# Computational maturation of a nanobody against an anti-anti-sigma factor from Hahella

## The target and its binding site

The target is an anti-anti-sigma regulatory factor (an antagonist of an anti-sigma factor) from Hahella, and the sequence used may be one domain of it. Proteins of this class bind anti-sigma factors and so help to control which genes bacteria transcribe.

Target sequence: MSIDSQHDPEQNRLTLNGELTIYCAAEAKAPLLEHKDIDIDLSQLTELDGAGLQLLILAKRDRGARLVNASEAVNKVFSLTGLADMLE

The binder is a nanobody, a single antibody domain that reaches its target mainly through three loops, CDR1, CDR2 and CDR3. Both chains are numbered sequentially from the first residue shown.

Starting nanobody: QVQLQESGGGLVQAGGSLRLSCTYSGQTFSLFSMGWFRQAPGKERETVATILLVIDKPQYADAVKGRFTISRDNAKDTVYLEMNSLKPEDTAVYYCASQDLSQPIGEFTNWGQGTQVTVSS

Folding the sequences together gives this model.
């Protein structure tokens, strides 16, 4: 499965659709890390593994991203890893 | 494949301290998380502490918060569990385990052989 990203420059928002996992992390890296201070909309993510979580952590830590509209699947991952406070 | 080796277990009096060590080797570039788990006789294995390696962020089971500390020395490829104020209910076999980036979060797939900790009153 691949991941799709859609950038809305007017809202300064990047929407991710699909599964953010080790199988698509290389494709997702550039869109997630090329913008500064962007809102990353997580409402359409259906799966998140450790590779995907690591990319989101780096986007927030290194690029100032905000992690918004987390789906139930994403909230579960952030709760399991003790990172719920990273979500907006 | 990641290989894990625990050490540091033993017999200690209640109120005492121990430090467990877990050295890791092999294909370690894909490690996401490591943790300590324990299993007392007749009980299910339970999580004690985990550490998220990208930011060295620990998590603890409620029963050990404030008494146990998980930490990592990346130069020595070692994760530690510092156990203080030990109680008889901490008696168990303690296991080190790791989770790779490719596994669902919360699934620890590589396990050590375990080290016995016995806390006497």
């Amino acid at each position: 499965m691949s991941i799709d990203s859609q950038h809305d420059p007017e809202q300064n928002r990047l929407t991710l659709n699909g599964e953010l996992t080790i199988y698509c992390a290389a494709e997702a890296k550039a869109p997630l890390l090329e913008h500064k201070d962007i809102d990353i909309d997580l409402s359409q993510l259906t799966e998140l593994d450790g590779a995907g979580l690591q990319l989101l952590i780096l986007a927030k830590r290194d690029r100032g991203a905000r992690l918004v509209n987390a789906s139930e699947a994403v909230n579960k991952v952030f709760s399991l890893t003790g990172l719920a406070d990273m979500l907006e | 494949q990641v290989q894990l080796q625990e050490s540091g277990g033993g017999l200690v009096q209640a109120g005492g301290s121990l430090r467990l060590s877990c050295t890791y080797s092999g294909q370690t570039f894909s490690l996401f998380s490591m943790g300590w788990f324990r299993q007392a006789p007749g009980k299910e294995r339970e999580t004690v502490a985990t550490i998220l390696l990208v930011i060295d962020k620990p998590q603890y089971a409620d029963a050990v918060k404030g008494r146990f500390t998980i930490s990592r020395d990346n130069a020595k490829d070692t994760v530690y569990l510092e156990m203080n104020s030990l109680k008889p209910e901490d008696t168990a076999v303690y296991y080190c385990a790791s989770q790779d980036l490719s596994q669902p979060i919360g699934e620890f797939t590589n396990w050590g052989q375990g080290t016995q900790v016995t806390v006497s009153s």

The structures are computed models, and every verdict on binding derives from a score calculated on a predicted interface; nothing was measured.

The modelled site lies mostly on two helical stretches of the target, one running from G50 to R61 and the other from V77 to M86, with loop residues I22, L48, D49 and G82 completing it. Much of it is nonpolar. Q54 and T81 add polar groups, D49 a negative charge and R61 a positive one.

In the starting model, binder F32 in CDR1 packed against target G50 and L53. In CDR2, L52 touched L83, V54 lay on Q54, and the side chains of K57 and Q59 hydrogen-bonded to target backbone near G82. In CDR3, L101 packed on G50 and Q54 and shared a backbone-to-backbone hydrogen bond with A51. S102 met I22, and I105 sat among D49, G50, V77 and T81. This design served as the baseline for the first comparison.

## CDR1 position 32 and CDR3 position 105

The first mutant combined F32→Y with I105→M. It was predicted to bind worse than the baseline, which was kept. F32 had covered G50 and L53, and I105 had packed on D49, G50, V77 and T81; neither replacement was placed with confidence. Tyrosine adds a polar hydroxyl to a largely nonpolar contact, which may have hurt, but the effects of the two mutations cannot be separated.

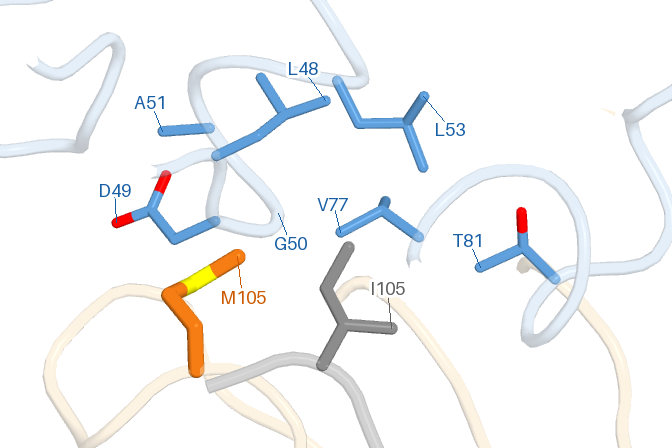
I105→M, laid onto the baseline's pose, near target L48, D49, G50, A51, L53, V77 and T81; the old side chain is gray, the new one orange and the target's residues blue. In every panel, a dashed line is a polar contact in that particular model; the text goes by what most predictions agree on, which may be fewer bonds.

The next mutant carried F32→W alone. It came out behind in the prediction, and the baseline stood. The phenylalanine had packed on G50 and L53, whereas the model gave no reliable position for the tryptophan. The larger ring system may not have been accommodated in this arrangement of the loops.

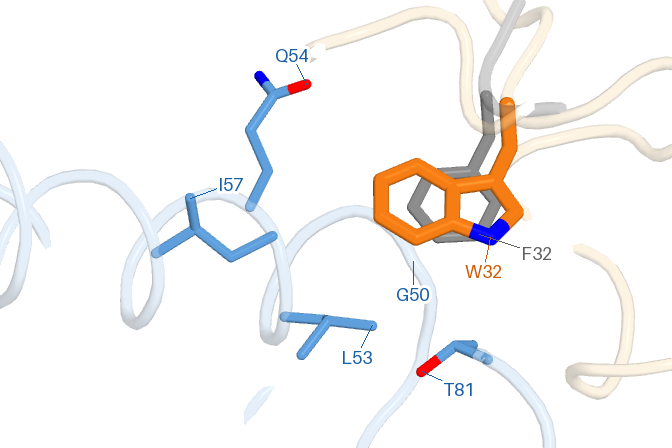
F32→W near target G50, L53, Q54, I57 and T81.

F32→E/I105→L followed, and its modelled interaction was weaker than that of the baseline, which did not change. Again the contacts of F32 with G50 and L53, and of I105 with D49, G50, V77 and T81, had no dependable counterpart in the mutant. A negatively charged glutamate is a likely poor substitute for an aromatic ring beside L53, although the I105→L mutation may have contributed.

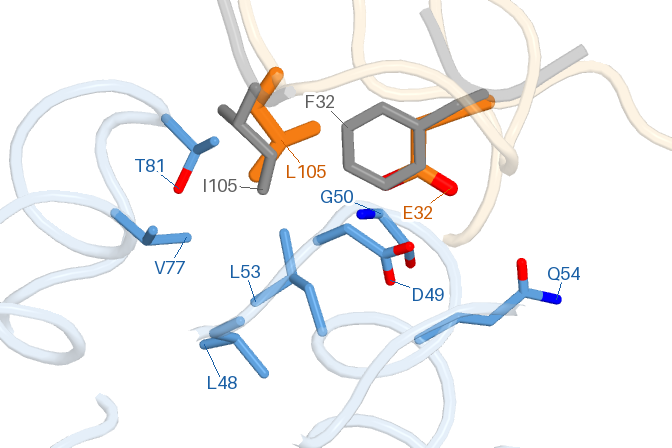
I105→L and F32→E near target L48, D49, G50, L53, Q54, V77 and T81.

With F32→P as the only mutation, predicted affinity was lower, and the baseline was retained. Proline could not be confidently positioned where F32 had rested on G50 and L53. It is smaller and has no aromatic ring, so it probably offered less nonpolar surface to the site.

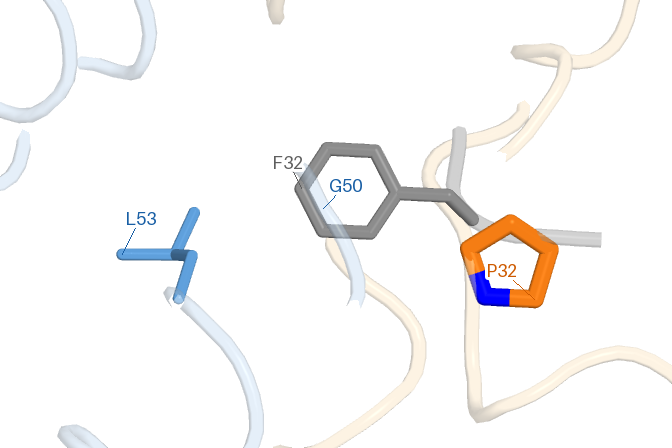
F32→P near target G50 and L53.

## CDR3 position 101 and its neighbours in CDR1 and CDR2

The L101→I mutant was predicted to bind better than the baseline and replaced it. L101 had packed on G50 and Q54, with a backbone-to-backbone hydrogen bond to A51. I101 packed on all three residues, while that hydrogen bond was no longer present in the model. The two side chains are similar in size and equally nonpolar, so the predicted gain may come from the different shape of isoleucine, which carries its branch closer to the backbone.

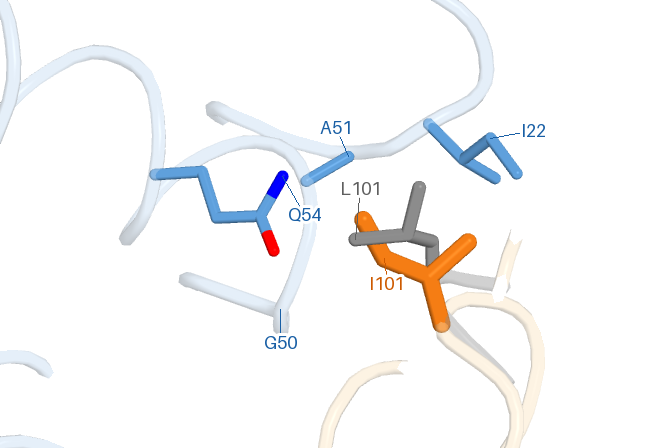
L101→I near target I22, G50, A51 and Q54.

On this new baseline, F32→W was tested again. The modelled interaction became far weaker, and the baseline with F32 and I101 was kept. Here F32 reached more of the target than in the starting model, packing on G50, L53, Q54 and T81, and no confident placement was found for W32. As before, the extra bulk of tryptophan may have been hard to fit into this arrangement.

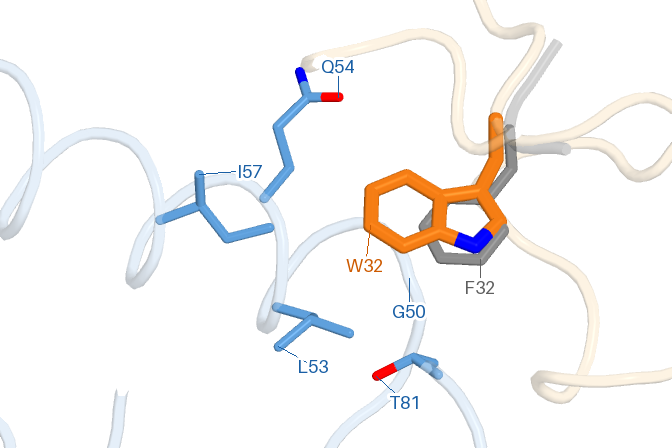
F32→W near target G50, L53, Q54, I57 and T81.

F32→W/V54→D changed CDR1 and CDR2 together. Predicted affinity was much lower, and neither mutation was carried forward. F32 had its four contacts to lose, and V54 had packed on Q54; the positions of both new side chains were uncertain. The result does not show what V54→D does by itself, since W32 alone had also fallen far behind on this baseline.

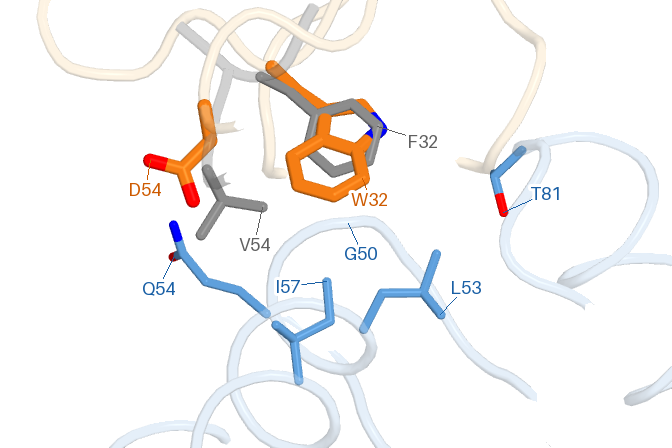
F32→W and V54→D near target G50, L53, Q54, I57 and T81.

## The outer side of CDR2 and the tip of CDR3

K57→Y, made alone, was predicted to bind far worse, so K57 stayed in the baseline. The lysine side chain had hydrogen-bonded to the backbone of G82 and packed on L83. No trustworthy pose emerged for the tyrosine. Loss of the lysine's hydrogen bond, with no clear replacement in the model, is a plausible cause.

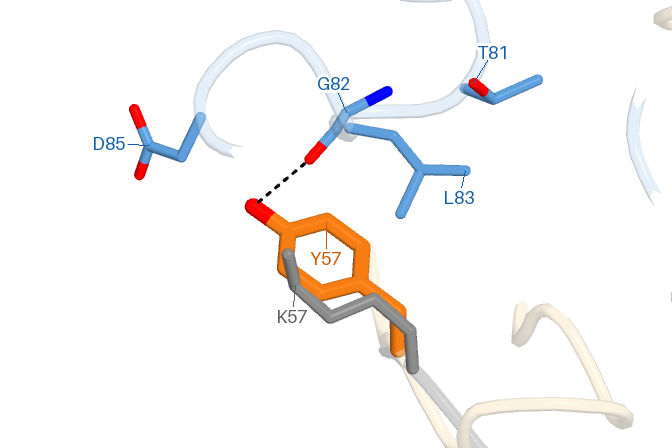
K57→Y near target T81, G82, L83 and D85.

S102→N came out behind in the prediction, leaving the baseline unaltered. Both S102 and N102 made only marginal contact with I22, so the contacts do not account for the drop. Asparagine is larger and still polar, and so is perhaps no better suited to a nonpolar neighbour.

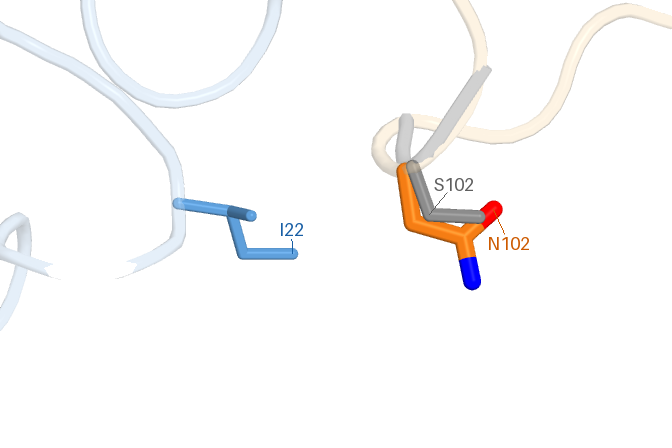
S102→N near target I22.

Q103→G left the modelled interaction about as strong as before, and the baseline kept Q103. The glutamine had made no lasting contact with the target, and the glycine only grazed D49. Nearby, I101 gained backbone-to-backbone hydrogen bonds with G50 and A51, and S102 packed on I22. Those additions brought no clear predicted benefit. Removing a side chain that had no steady partner would be expected to cost little.

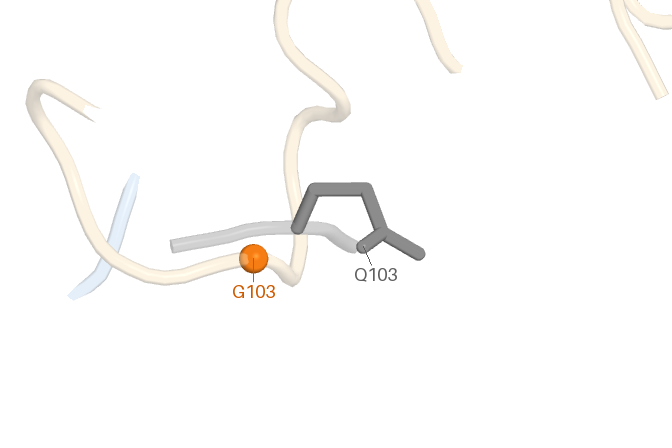
Q103→G, with no target residue close enough to be drawn.

F32→Y, now tested without a second mutation, was predicted to bind far worse, and F32 remained in the baseline. The phenylalanine had packed on G50, L53, Q54 and T81; the model could not settle the tyrosine in its place. The two differ only by a hydroxyl group, and that added polarity may be unwelcome in a contact made largely by a nonpolar ring.

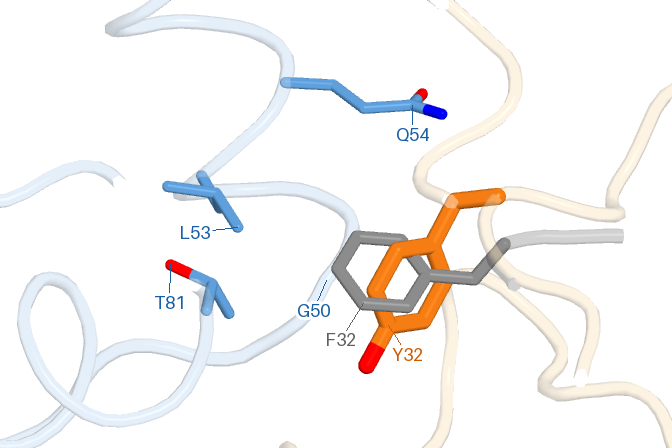
F32→Y near target G50, L53, Q54 and T81.

## CDR2 along the target helices

V54→D/K57→Y was predicted to bind better than the baseline, and both mutations were carried forward. V54 had only packed on Q54, while D54 also hydrogen-bonded to it through both its backbone and its side chain. Position 57 exchanged its contacts with G82 and L83 for packing on I57 and M86 of the target. L52 moved from L83 to Q54, and I55 now packed on Q54 and I57. F32 gave up L53 and Q54. An aspartate side chain can hydrogen-bond to glutamine where valine's cannot, which may help, but the predicted gain belongs to the pair. K57→Y alone had fared far worse on the previous baseline, and V54→D had not been tested alone.

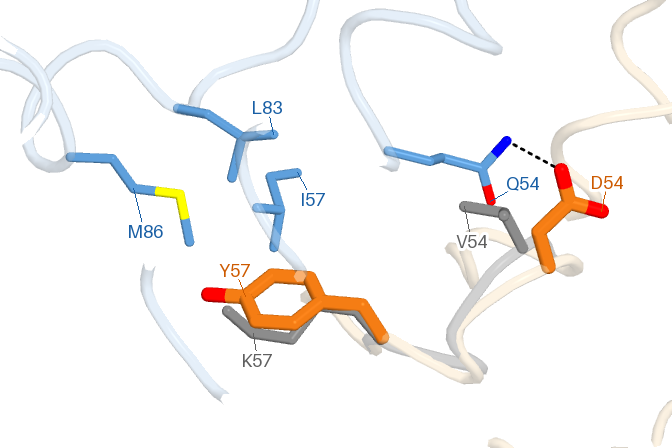
K57→Y and V54→D near target Q54, I57, L83 and M86, with the old binder laid onto the new pose.

D54→S then tested the new aspartate. The mutant was predicted to bind far worse, and D54 was kept. The baseline's hydrogen bonds and packing on Q54 had no confidently modelled equivalent with serine. Serine is also polar, but it is shorter and uncharged, so it may not replace the aspartate's interaction with Q54.

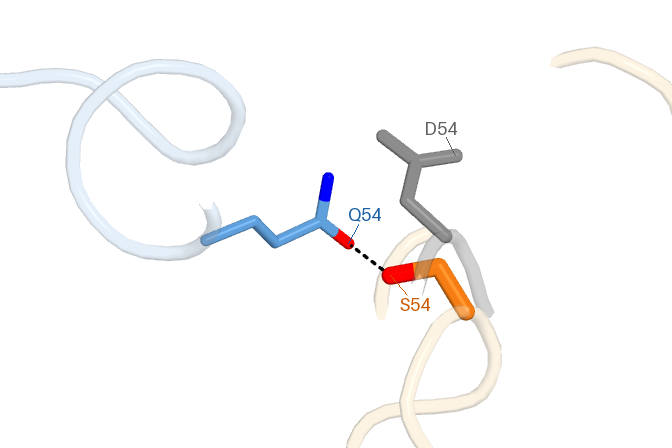
D54→S near target Q54.

Y57→F lowered predicted affinity, and the baseline retained Y57. The tyrosine had packed on the target's I57 and M86; the phenylalanine packed on I57 and L83. F32 regained contact with Q54 and I105 with D49, but L52 lost its packing on Q54, and D54 lost both hydrogen bonds to that residue. The missing hydroxyl may therefore matter, even though Y57 had no modelled hydrogen bond to the target.

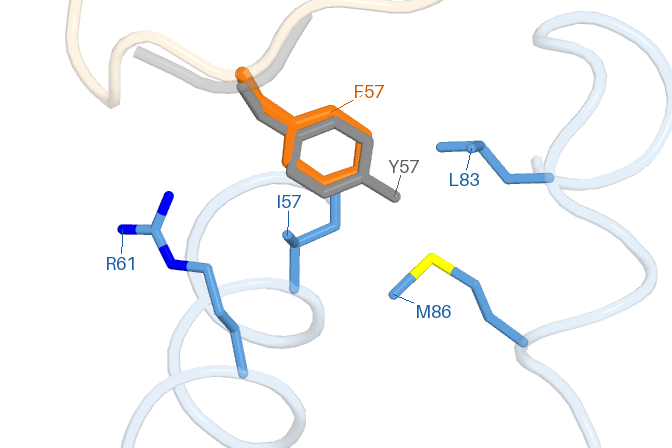
Y57→F near target I57, R61, L83 and M86.

Y57→E/Q59→K came out far behind in the prediction, and neither mutation was kept. Y57 had packed on I57 and M86, while the side chain of Q59 had hydrogen-bonded to the backbone of T81 and packed on L83. Neither new residue was confidently placed. A charged glutamate would be expected to sit poorly against isoleucine and methionine, but the share owed to Q59→K is unknown.

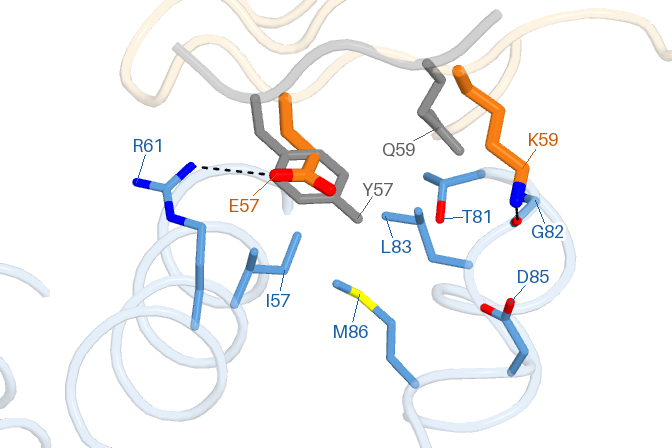
Q59→K and Y57→E near target I57, R61, T81, G82, L83, D85 and M86.

## CDR1 position 32 and the inner residues of CDR2 and CDR3

F32→W was made once more, now beside D54, Y57 and I101. It was predicted to bind far better than the baseline and took its place. In this baseline F32 had packed only on G50, whereas W32 packed on both G50 and L53; I105 lost its contact with L80. The larger aromatic surface may explain part of the predicted gain, since it restored contact with L53. The change in contacts is small for so large an effect, however. The same mutation had lost on both earlier baselines, so its predicted benefit appears to depend on the surrounding CDR2 residues.

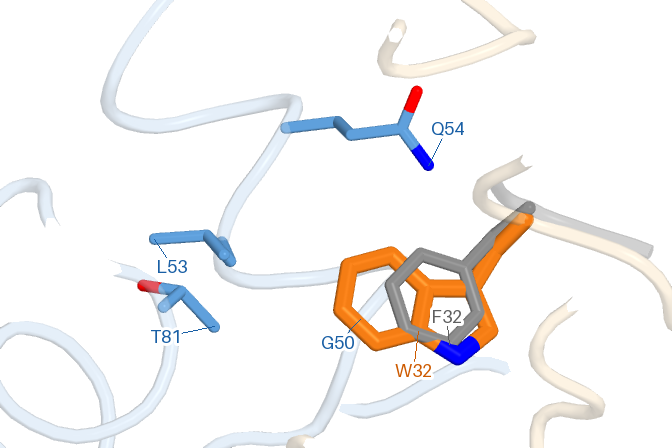
F32→W near target G50, L53, Q54 and T81.

L53→F/G106→D altered CDR2 and CDR3 of the binder together. Its modelled interaction was far weaker, and the baseline kept L53 and G106. L53 had only brushed Q54, and F53 formed a hydrogen bond to it through its backbone. G106 had lightly touched L80, and D106 packed on it, as did I105. The added contacts do not explain the loss. Placing a charged aspartate against a leucine may be unfavourable, but the two mutations were not separated.

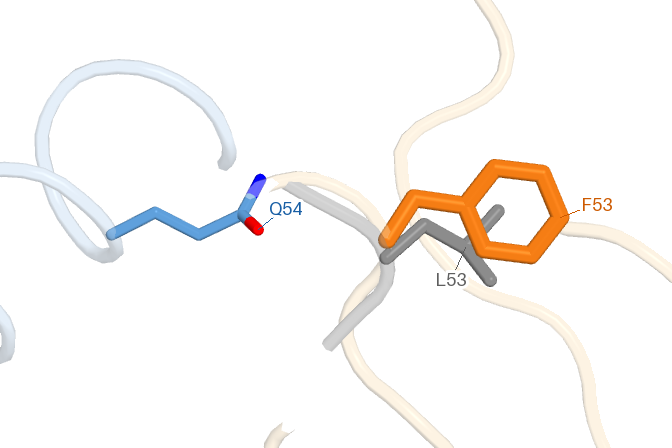
L53→F near target Q54.

## The complete interface

The best design overall was the mutant that introduced W32 beside D54, Y57 and I101. It was predicted to bind far better than the starting nanobody, and its interface was modelled with confidence. Whether it binds in reality is unknown.

Best design: QVQLQESGGGLVQAGGSLRLSCTYSGQTFSLWSMGWFRQAPGKERETVATILLDIDYPQYADAVKGRFTISRDNAKDTVYLEMNSLKPEDTAVYYCASQDISQPIGEFTNWGQGTQVTVSS

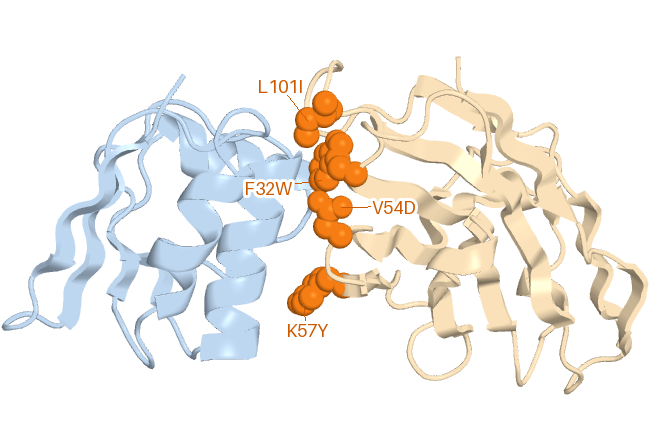
The whole complex, with the target in pale blue, the binder in pale orange and the side chains that differ from the starting design as orange spheres.

## What this target wants from a binder

The predictions favor a nonpolar aromatic residue at position 32, facing the target's G50 and L53, but the choice depends on context. Tryptophan was preferred only with D54, Y57 and I101 all present; before that, phenylalanine was. Proline and tyrosine each lost as single mutations, and glutamate lost in a pair.

In CDR2, the predictions favor aspartate at 54, where it can hydrogen-bond to Q54, together with tyrosine at 57, packed on I57 and M86. These two are best treated as a unit: tyrosine without the aspartate was predicted to bind far worse, and serine at 54 or phenylalanine at 57 also fell behind. I55 supports them by packing on Q54, I57 and L58, with a backbone hydrogen bond to R61. Q59 is worth keeping for its side-chain hydrogen bond to the backbone of T81, although its replacement was tested only alongside Y57→E.

In CDR3, a branched nonpolar residue is favored at 101, where isoleucine outdid leucine and packs on I22, D49, G50 and A51. Isoleucine at 105 packs on D49 and V77 and is a reasonable default, but methionine and leucine there were tried only with changes at 32. Serine was preferred to asparagine at 102, while 103 tolerated glycine without clear gain or loss.

The predictions advise against placing charge on the nonpolar surfaces, though the evidence at 32, 57 and 106 comes from paired mutations. They also suggest retesting a failed mutation once its neighbours have changed, and not taking a longer list of contacts as a sign of higher predicted affinity.